User: The site on uncharacterized oxidoreductase C1739.08c from Schizosaccharomyces pombe mixes greasy side chains with charged ones and exposed loop backbone. How can a binder cover the first while satisfying the rest?

The target: MSTPPANVTTAHVLDLFSLKGKNCVVFGAAKGIGFSIATAFAQAGGNVIITYLTTDPTEKAKKLAEETGVQVHTLKIDISRSDTVEAGVEEIQKIFKEIHVVVANAGMPFRRSVLDSPPHEFEKVMNINTNSVYRVAYYMGKIFKKQGFGNLIATASMSATIVNAPQHIAAYCASKAAVRQLCKALAVEWAEFARINSVSPGYFATDMPGYEFLKQWEPYVPFKRLGLTPELRGTYLYLASNASSFVTGLDLIVDGGYTCL

The starting 84-residue minibinder: MLTDKQIEQIKRQAEAIARELEEKGAPAEARAVKLIYEKSARESDLELFNFAENLTQIAGNDAAFMAYVEIELDEDELEDIFGR

Folding the sequences together gives this model.
């Protein structure tokens, strides 16, 4: 059963954001938004496992551990299948005896008109964006129930709430809407032992080549700019920490006002 | 329709991402990006534009990269590049 943190009525408000003594797992965290989340958690004093598939983040993880003084581990975990997620969760348990926070950050955007996109493409998008969150929730939720505590944060998208225009991204919209609603359903089911929330980012710049292409969307954002990935850090930290102890089933949109239109 | 400037920008984006993948020890992935670019460019301006947007966002999400590659390449192409 979820009970208030012991310190919620007595701690300095800034201390409610601390992850000191907490063990965090960030799926899909080798770069981009996922690595920015892992950075924020480590900076807040949390130990972090960063999962990756193709781009080994070990050098960045070592640097982060040195800068913050916490443990930062890396694990190669394929989220596209249940057997590999199950095996990956077993490896996580060898590193952390207790798991306090899990971020399911996997996602693939996919732009193609439905009539040009054979159904197997939709199945692939759903498998990465939606089914991967379900797999992580299934295996981590069992751990949370056994522990009597847990916190899952899933990365959805502003596209879970609105339809982007003028681009055609129906498969992406559907997949992220499913994540948002799955989190709401699990928030009710798990209320006795865990919290589940989602974050819905809008358009964010990354350090990847070609992010300038996304600048074409700036006129559609009320702030008239892309977000920077560090600007998501506070949102994930709020949801991960005791600062949000009475928050579950929330989809927190971070989009510079895009979805207000 | 894409301008000549936009087409050149997409080409440079693909080359930069492929170069980063090679530098990080992922030459098969780099080759896959180059092949997807070539296929999209031959297909239409719309498919090239779709490629550019997909690649920009997927390149920032490691967990999804191979799913995108598997959407865009057929089994023969995947076998040739990844040895499957």
């Amino acid at each position: 059963m979820s009970t208030p943190p012991a310190n919620v009525t007595t701690a300095h408000v800034l201390d409610l954001f601390s992850l000191k003594g907490k063990n965090c797992v960030v799926f899909g965290a080798a770069k981009g938004i996922g690595f920015s989340i892992a950075t924020a958690f480590a900076q807040a004093g949390g130990n972090v496992i960063i999962t990756y598939l193709t781009t080994d983040p070990t050098e960045k993880a070592k640097k982060l551990a040195e800068e913050t003084g916490v443990q930062v581990h890396t694990l190669k975990i394929d989220i596209s299948r249940s057997d590999t997620v199950e095996a990956g969760v077993e490896e996580i348990q060898k590193i952390f005896k207790e798991i306090h926070v899990v971020v399911a950050n996997a996602g693939m955007p996919f732009r193609r008109s439905v009539l040009d996109s054979p159904p197997h493409e939709f199945e692939k998008v759903m498998n990465i964006n939606t089914n991967s969150v379900y797999r992580v929730a299934y295996y981590m939720g069992k751990i949370f129930k056994k522990q009597g505590f847990g916190n899952l944060i899933a990365t959805a998208s502003m596209s879970a709430t609105i339809v982007n225009a003028p681009q055609h991204i129906a498969a992406y919209c559907a997949s992220k809407a499913a994540v948002r609603q799955l989190c709401k359903a699990l928030a009710v089911e798990w209320a006795e032992f865990a919290r589940i929330n989602s974050v819905s980012p809008g358009y964010f710049a990354t350090d990847m080549p070609g992010y300038e292409f996304l600048k074409q969307w700036e006129p559609y954002v009320p702030f008239k700019r892309l977000g920077l990935t560090p600007e998501l850090r506070g949102t994930y930290l709020y949801l991960a920490s005791n600062a949000s102890s009475f928050v579950t089933g929330l989809d927190l949109i971070v989009d510079g006002g895009y979805t207000c239109l | 329709m894409l301008t000549d400037k936009q087409i050149e920008q997409i080409k440079r984006q693909a080359e930069a991402i492929a170069r980063e993948l090679e530098e990080k020890g992922a030459p098969a992935e780099a080759r896959a990006v180059k092949l997807i670019y070539e296929k999209s460019a031959r297909e239409s301006d719309l498919e090239l534009f779709n490629f550019a947007e997909n690649l920009t966002q997927i390149a920032g999400n490691d967990a999804a990269f191979m799913a995108y590659v598997e959407i865009e390449l057929d089994e023969d192409e995947l076998e040739d590049i990844f040895g499957r």

Advisor: We can compare each candidate with its parent, the best design so far. All structures and outcomes here are computed predictions, with no binding measured.

User: Binder Ile58, in helix 3, rests against target Met108 and Pro109. Is binding with I58S stronger or weaker?

Advisor: Stronger, by prediction, so this becomes the parent. Ser58 keeps only the Pro109 contact, while binder Met66 and Ala67 reach target Leu53 and Met108, respectively. A smaller residue may let helix 4 settle closer, despite some lost hydrogen bonding nearby.

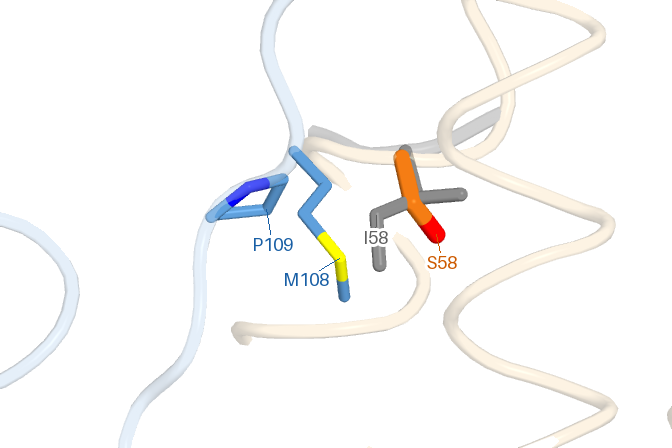
I58S beside target Met108 and Pro109, with the old side chain gray, the new one orange and target residues blue. Dashes in these pictures mark polar contacts in a single prediction; only those that persist from model to model count as bonds in the text.

User: Binder Ile71, in helix 4, sits among target Met108, Phe110, Glu121 and Lys124. Your call on I71Y: keep, cut or indifferent?

Advisor: Cut; predicted binding worsens greatly. The binder cannot be placed reliably, perhaps because this niche has no room for a phenol ring.

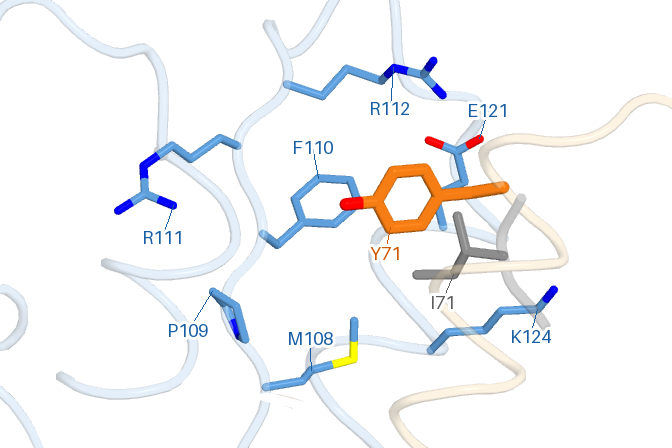
I71Y with target Met108, Phe110, Glu121 and Lys124.

User: Before I order I71R, which replaces that same isoleucine, does it hurt binding?

Advisor: Yes, modelled binding suffers badly, again without a trustworthy arrangement. Both results suggest that this spot suits a compact, nonpolar side chain.

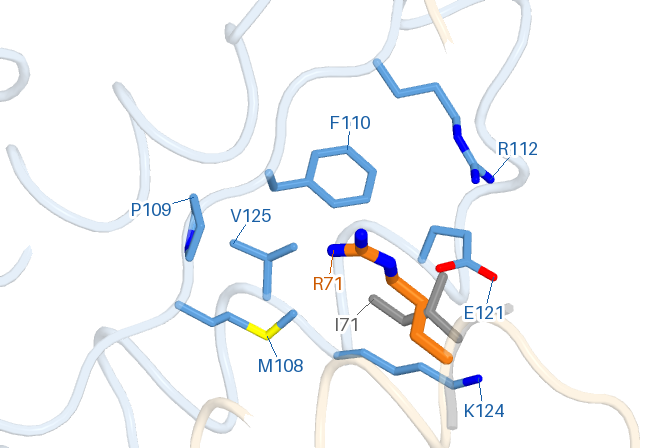
I71R with target Phe110, Arg112, Glu121 and Lys124.

User: Binder Gln57, in helix 3, touches target Pro109 and Leu214. Is Q57L tighter or looser than the parent?

Advisor: Tighter in the prediction, and it carries forward. Leu57 meets the same residues, which probably prefer hydrocarbon to an amide that is costly to strip of water.

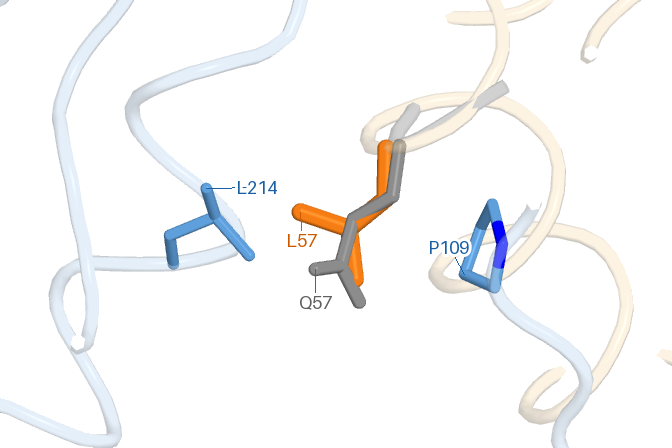
Q57L with target Pro109 and Leu214.

User: In helix 3, binder Glu53 forms a salt bridge with target Arg111 and touches Phe213, while binder Ser58 meets target Pro109. How does E53F with S58F compare with the parent?

Advisor: It falls far short in predicted affinity. No dependable complex emerges. Crowding at position 58 is plausible, but neither substitution is tested alone.

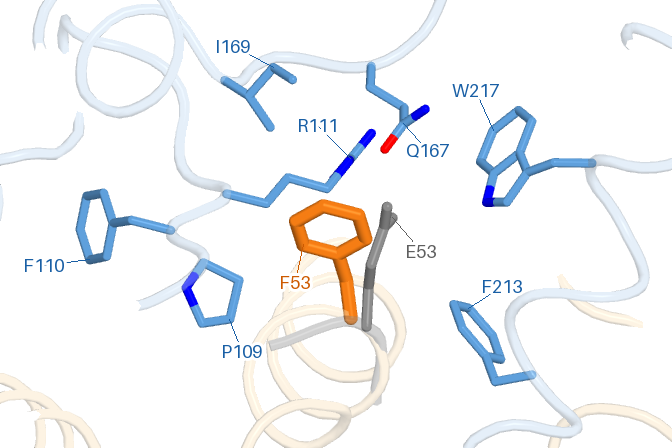
E53F with target Arg111, Phe213 and Trp217.

User: Binder Glu72, in helix 4, makes a salt bridge to target Arg112. What's the verdict on E72Y?

Advisor: Unfavorable: much weaker computed binding, with the binder's placement uncertain. Tyrosine lacks the negative charge, so losing the salt bridge is a likely cause.

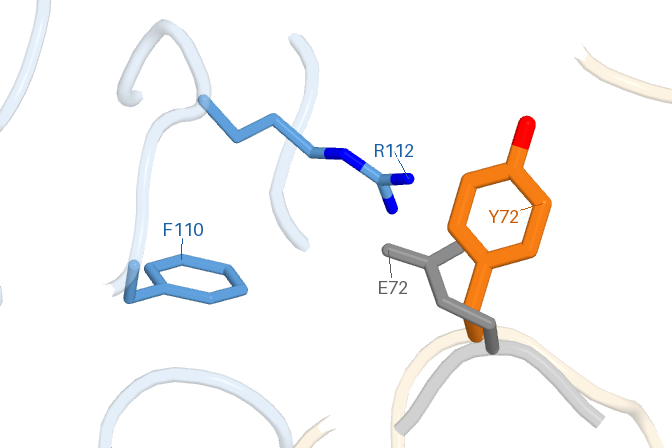
E72Y with target Phe110 and Arg112.

User: Binder Phe49, in helix 3, lies against target Arg111, Phe213 and Gln216. Combine F49W with E72W, which replaces that bridging glutamate: stronger or weaker?

Advisor: Far weaker, as modelled, with no credible docking. This fits a need for Glu72, though the larger ring at 49 could contribute.

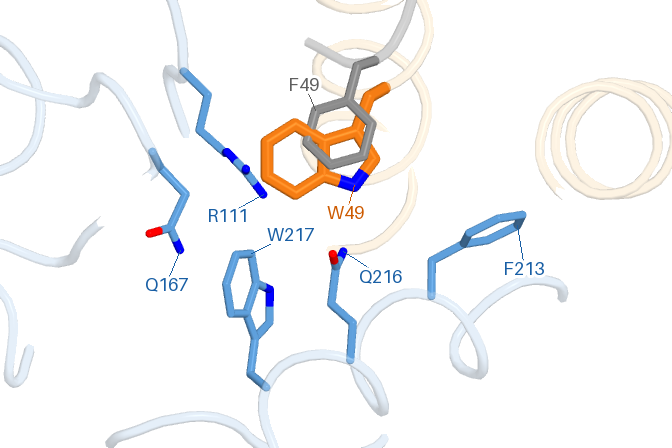
F49W with target Arg111, Phe213 and Gln216.

User: Binder Ala26 sits in a loop without any consistent target contact. Keep or cut A26L, or is it indifferent?

Advisor: Indifferent; predicted binding is flat, and the parent stays. Leu26 only grazes target Thr54 and Thr55, probably burying too little surface to matter.

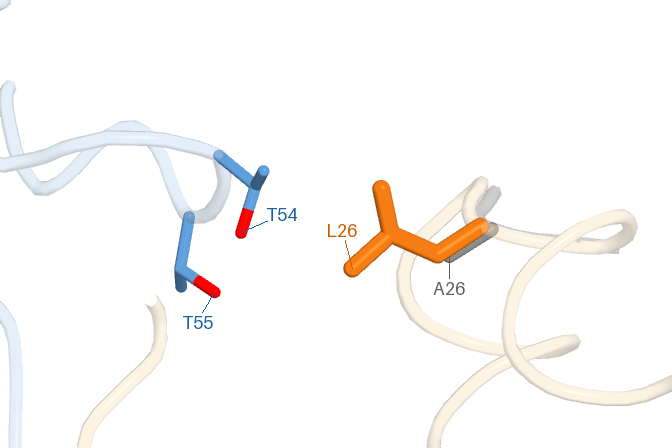
A26L with target Thr54 and Thr55.

User: Binder Leu46, in helix 3, brushes target Asp116, and binder Glu53 still meets target Arg111 and Phe213. Does L46E with E53W hurt binding?

Advisor: No, it is predicted to help, and both substitutions enter the parent. Glu46 takes over the salt bridge to Arg111, while Trp53 spreads across target Arg111, Gln167, Ile169, Tyr203, Phe213 and Trp217. The pair seems to fill an aromatic hollow while preserving charge pairing, though their contributions cannot be separated.

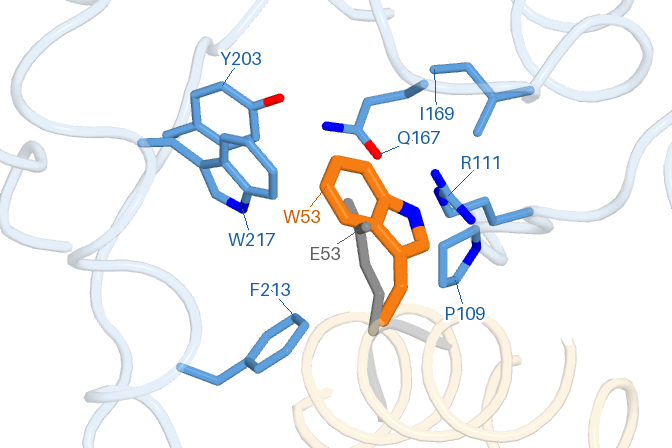
E53W with target Arg111, Gln167, Ile169, Tyr203, Phe213 and Trp217.

User: Binder Lys24, in helix 1, has no regular partner on the target. Is K24E tighter or looser?

Advisor: Neither; computed affinity about matches the parent, which keeps its lysine. Glu24 gains a salt bridge to target Lys31, but competition from water may cancel the benefit.

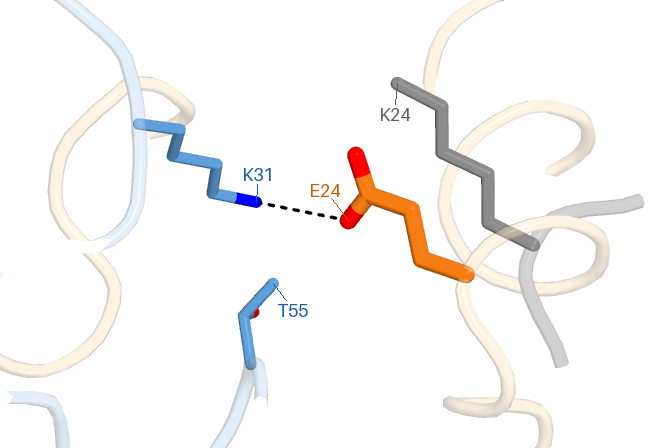
K24E with target Lys31 and Thr55.

User: Binder Gln13, in helix 1, touches target Gly210 and Phe213, and binder Thr56, in helix 3, touches target Phe213 and Leu214. How does Q13I with T56V compare?

Advisor: It outperforms the parent in predicted affinity and replaces it. Ile13 contacts target Pro209 and Phe213, and Val56 contacts Gly210, Phe213 and Leu214. Together they trade polar groups for hydrocarbon, which likely suits this greasy patch.

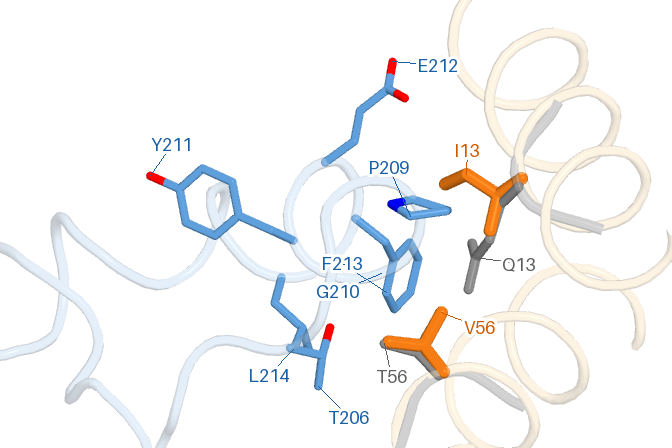
T56V and Q13I with target Pro209, Gly210, Phe213 and Leu214.

User: In helix 3, binder Glu47 pairs with target Arg112, and binder Phe49 now leans on target Arg111, Phe213 and Trp217. What's the verdict on E47K with F49R?

Advisor: Unfavorable: weaker predicted binding. Lys47 lies near Arg112, and Arg49 stays against Arg111 but loses the aromatic contacts. Charge repulsion, the broken salt bridge and lost packing could all contribute.

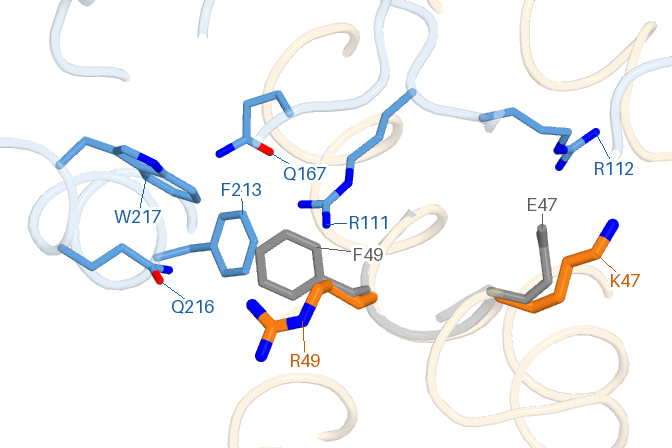
F49R and E47K with target Arg111, Arg112, Phe213 and Trp217.

User: Binder Ser58 touches target Pro109, and binder Tyr68, in helix 4, skims target Met108. Is S58L with Y68M stronger or weaker?

Advisor: Weaker, by prediction. Both new residues contact Met108 and Pro109, yet binder Ala16, Ala63 and Ile71 lose touch with target Pro209, Leu53 and Met108, respectively. Bulk at 58 may prop the surfaces apart, although Y68M could share the blame.

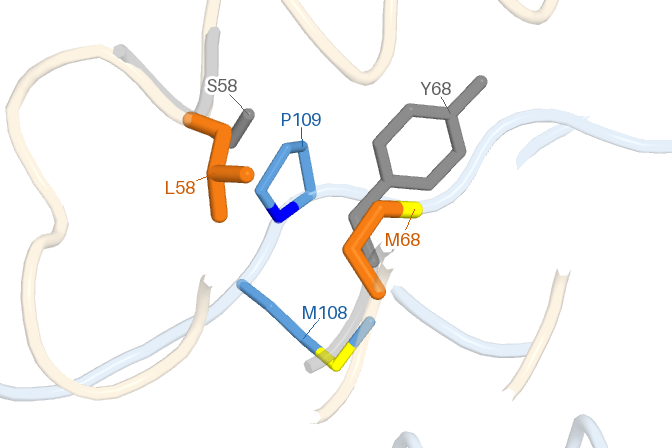
S58L and Y68M with target Met108 and Pro109.

User: Binder Trp53 occupies the hollow around target Tyr203, Phe213 and Trp217. Your call on W53Y?

Advisor: Indifferent; modelled binding is about level, so tryptophan stays. Tyr53 keeps the contacts except for Tyr203, suggesting that either ring covers enough of the hollow.

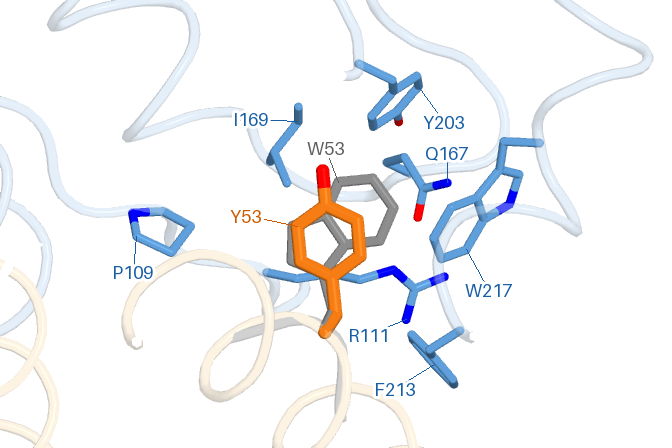
W53Y with target Arg111, Tyr203, Phe213 and Trp217.

User: Binder Gly60, in the loop between helices 3 and 4, lightly touches target Lys31 and Gly32. Before I order G60Y, does it hurt?

Advisor: Yes, expected binding suffers severely. There is no reliable complex to explain why, but the turn may need glycine's small size or backbone freedom.

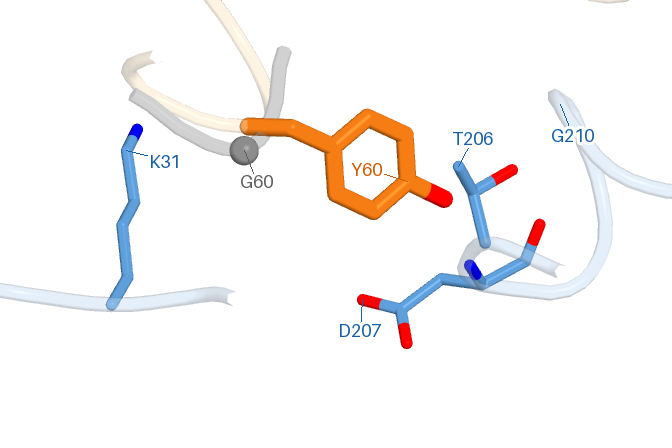
G60Y laid onto the parent's pose, with target Lys31, Thr206, Asp207 and Gly210.

User: Binder Asn54, in helix 3, contacts target Phe110 and Arg111 and hydrogen-bonds to the latter's backbone. Is N54L tighter or looser?

Advisor: Much looser, as computed. Leu54 touches target Pro109 and Phe110 but cannot make that hydrogen bond. Binder Gln9 and Asn61 also lose their bonds to the target backbone, so Asn54 probably helps align the wider interface.

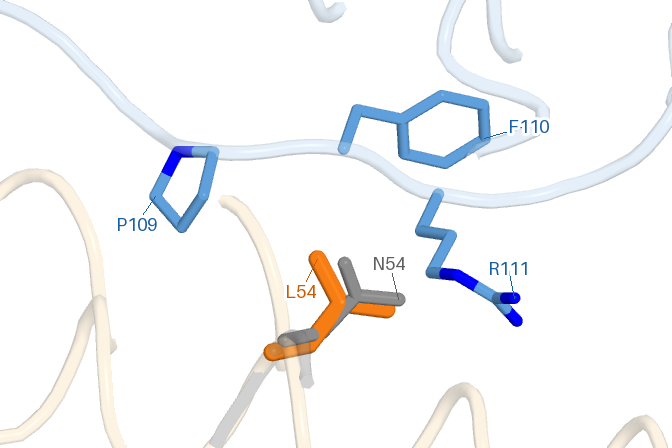
N54L with target Pro109, Phe110 and Arg111.

User: Which design is best overall?

Advisor: The one carrying Q13I, L46E, E53W, T56V, Q57L and I58S. It is predicted to bind far better than the start, with a confidently modelled interface.

Its sequence: MLTDKQIEQIKRIAEAIARELEEKGAPAEARAVKLIYEKSARESDEELFNFAWNLVLSAGNDAAFMAYVEIELDEDELEDIFGR

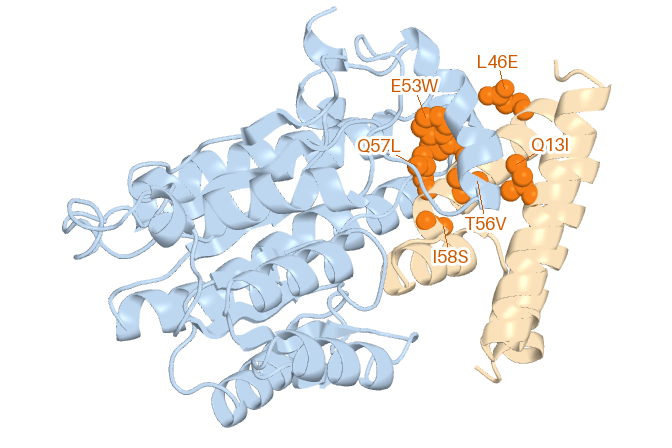
The final complex, with the target pale blue, the binder pale orange and side chains that differ from the start as orange spheres.

User: What does this target want from a binder?

Advisor: The predictions favor nonpolar side chains at binder positions 13, 56 and 57, around target Pro209, Phe213 and Leu214. They also favor phenylalanine at 49, tryptophan or tyrosine at 53 for the aromatic hollow, and compact isoleucine at 71 beside target Met108 and Phe110.

For polar contacts, they favor binder glutamates at 46, 47 and 72 facing target Arg111 and Arg112, and binder Asn54 bonding to the target backbone. Binder positions 58 and 60 appear best kept small. The evidence for 13, 46, 47, 49 and 56 comes only from paired substitutions.

They disfavor positive charges near the target's arginines, added bulk at 58, 60 or 71, and trading the polar contacts at 54 or 72 for hydrophobic surface.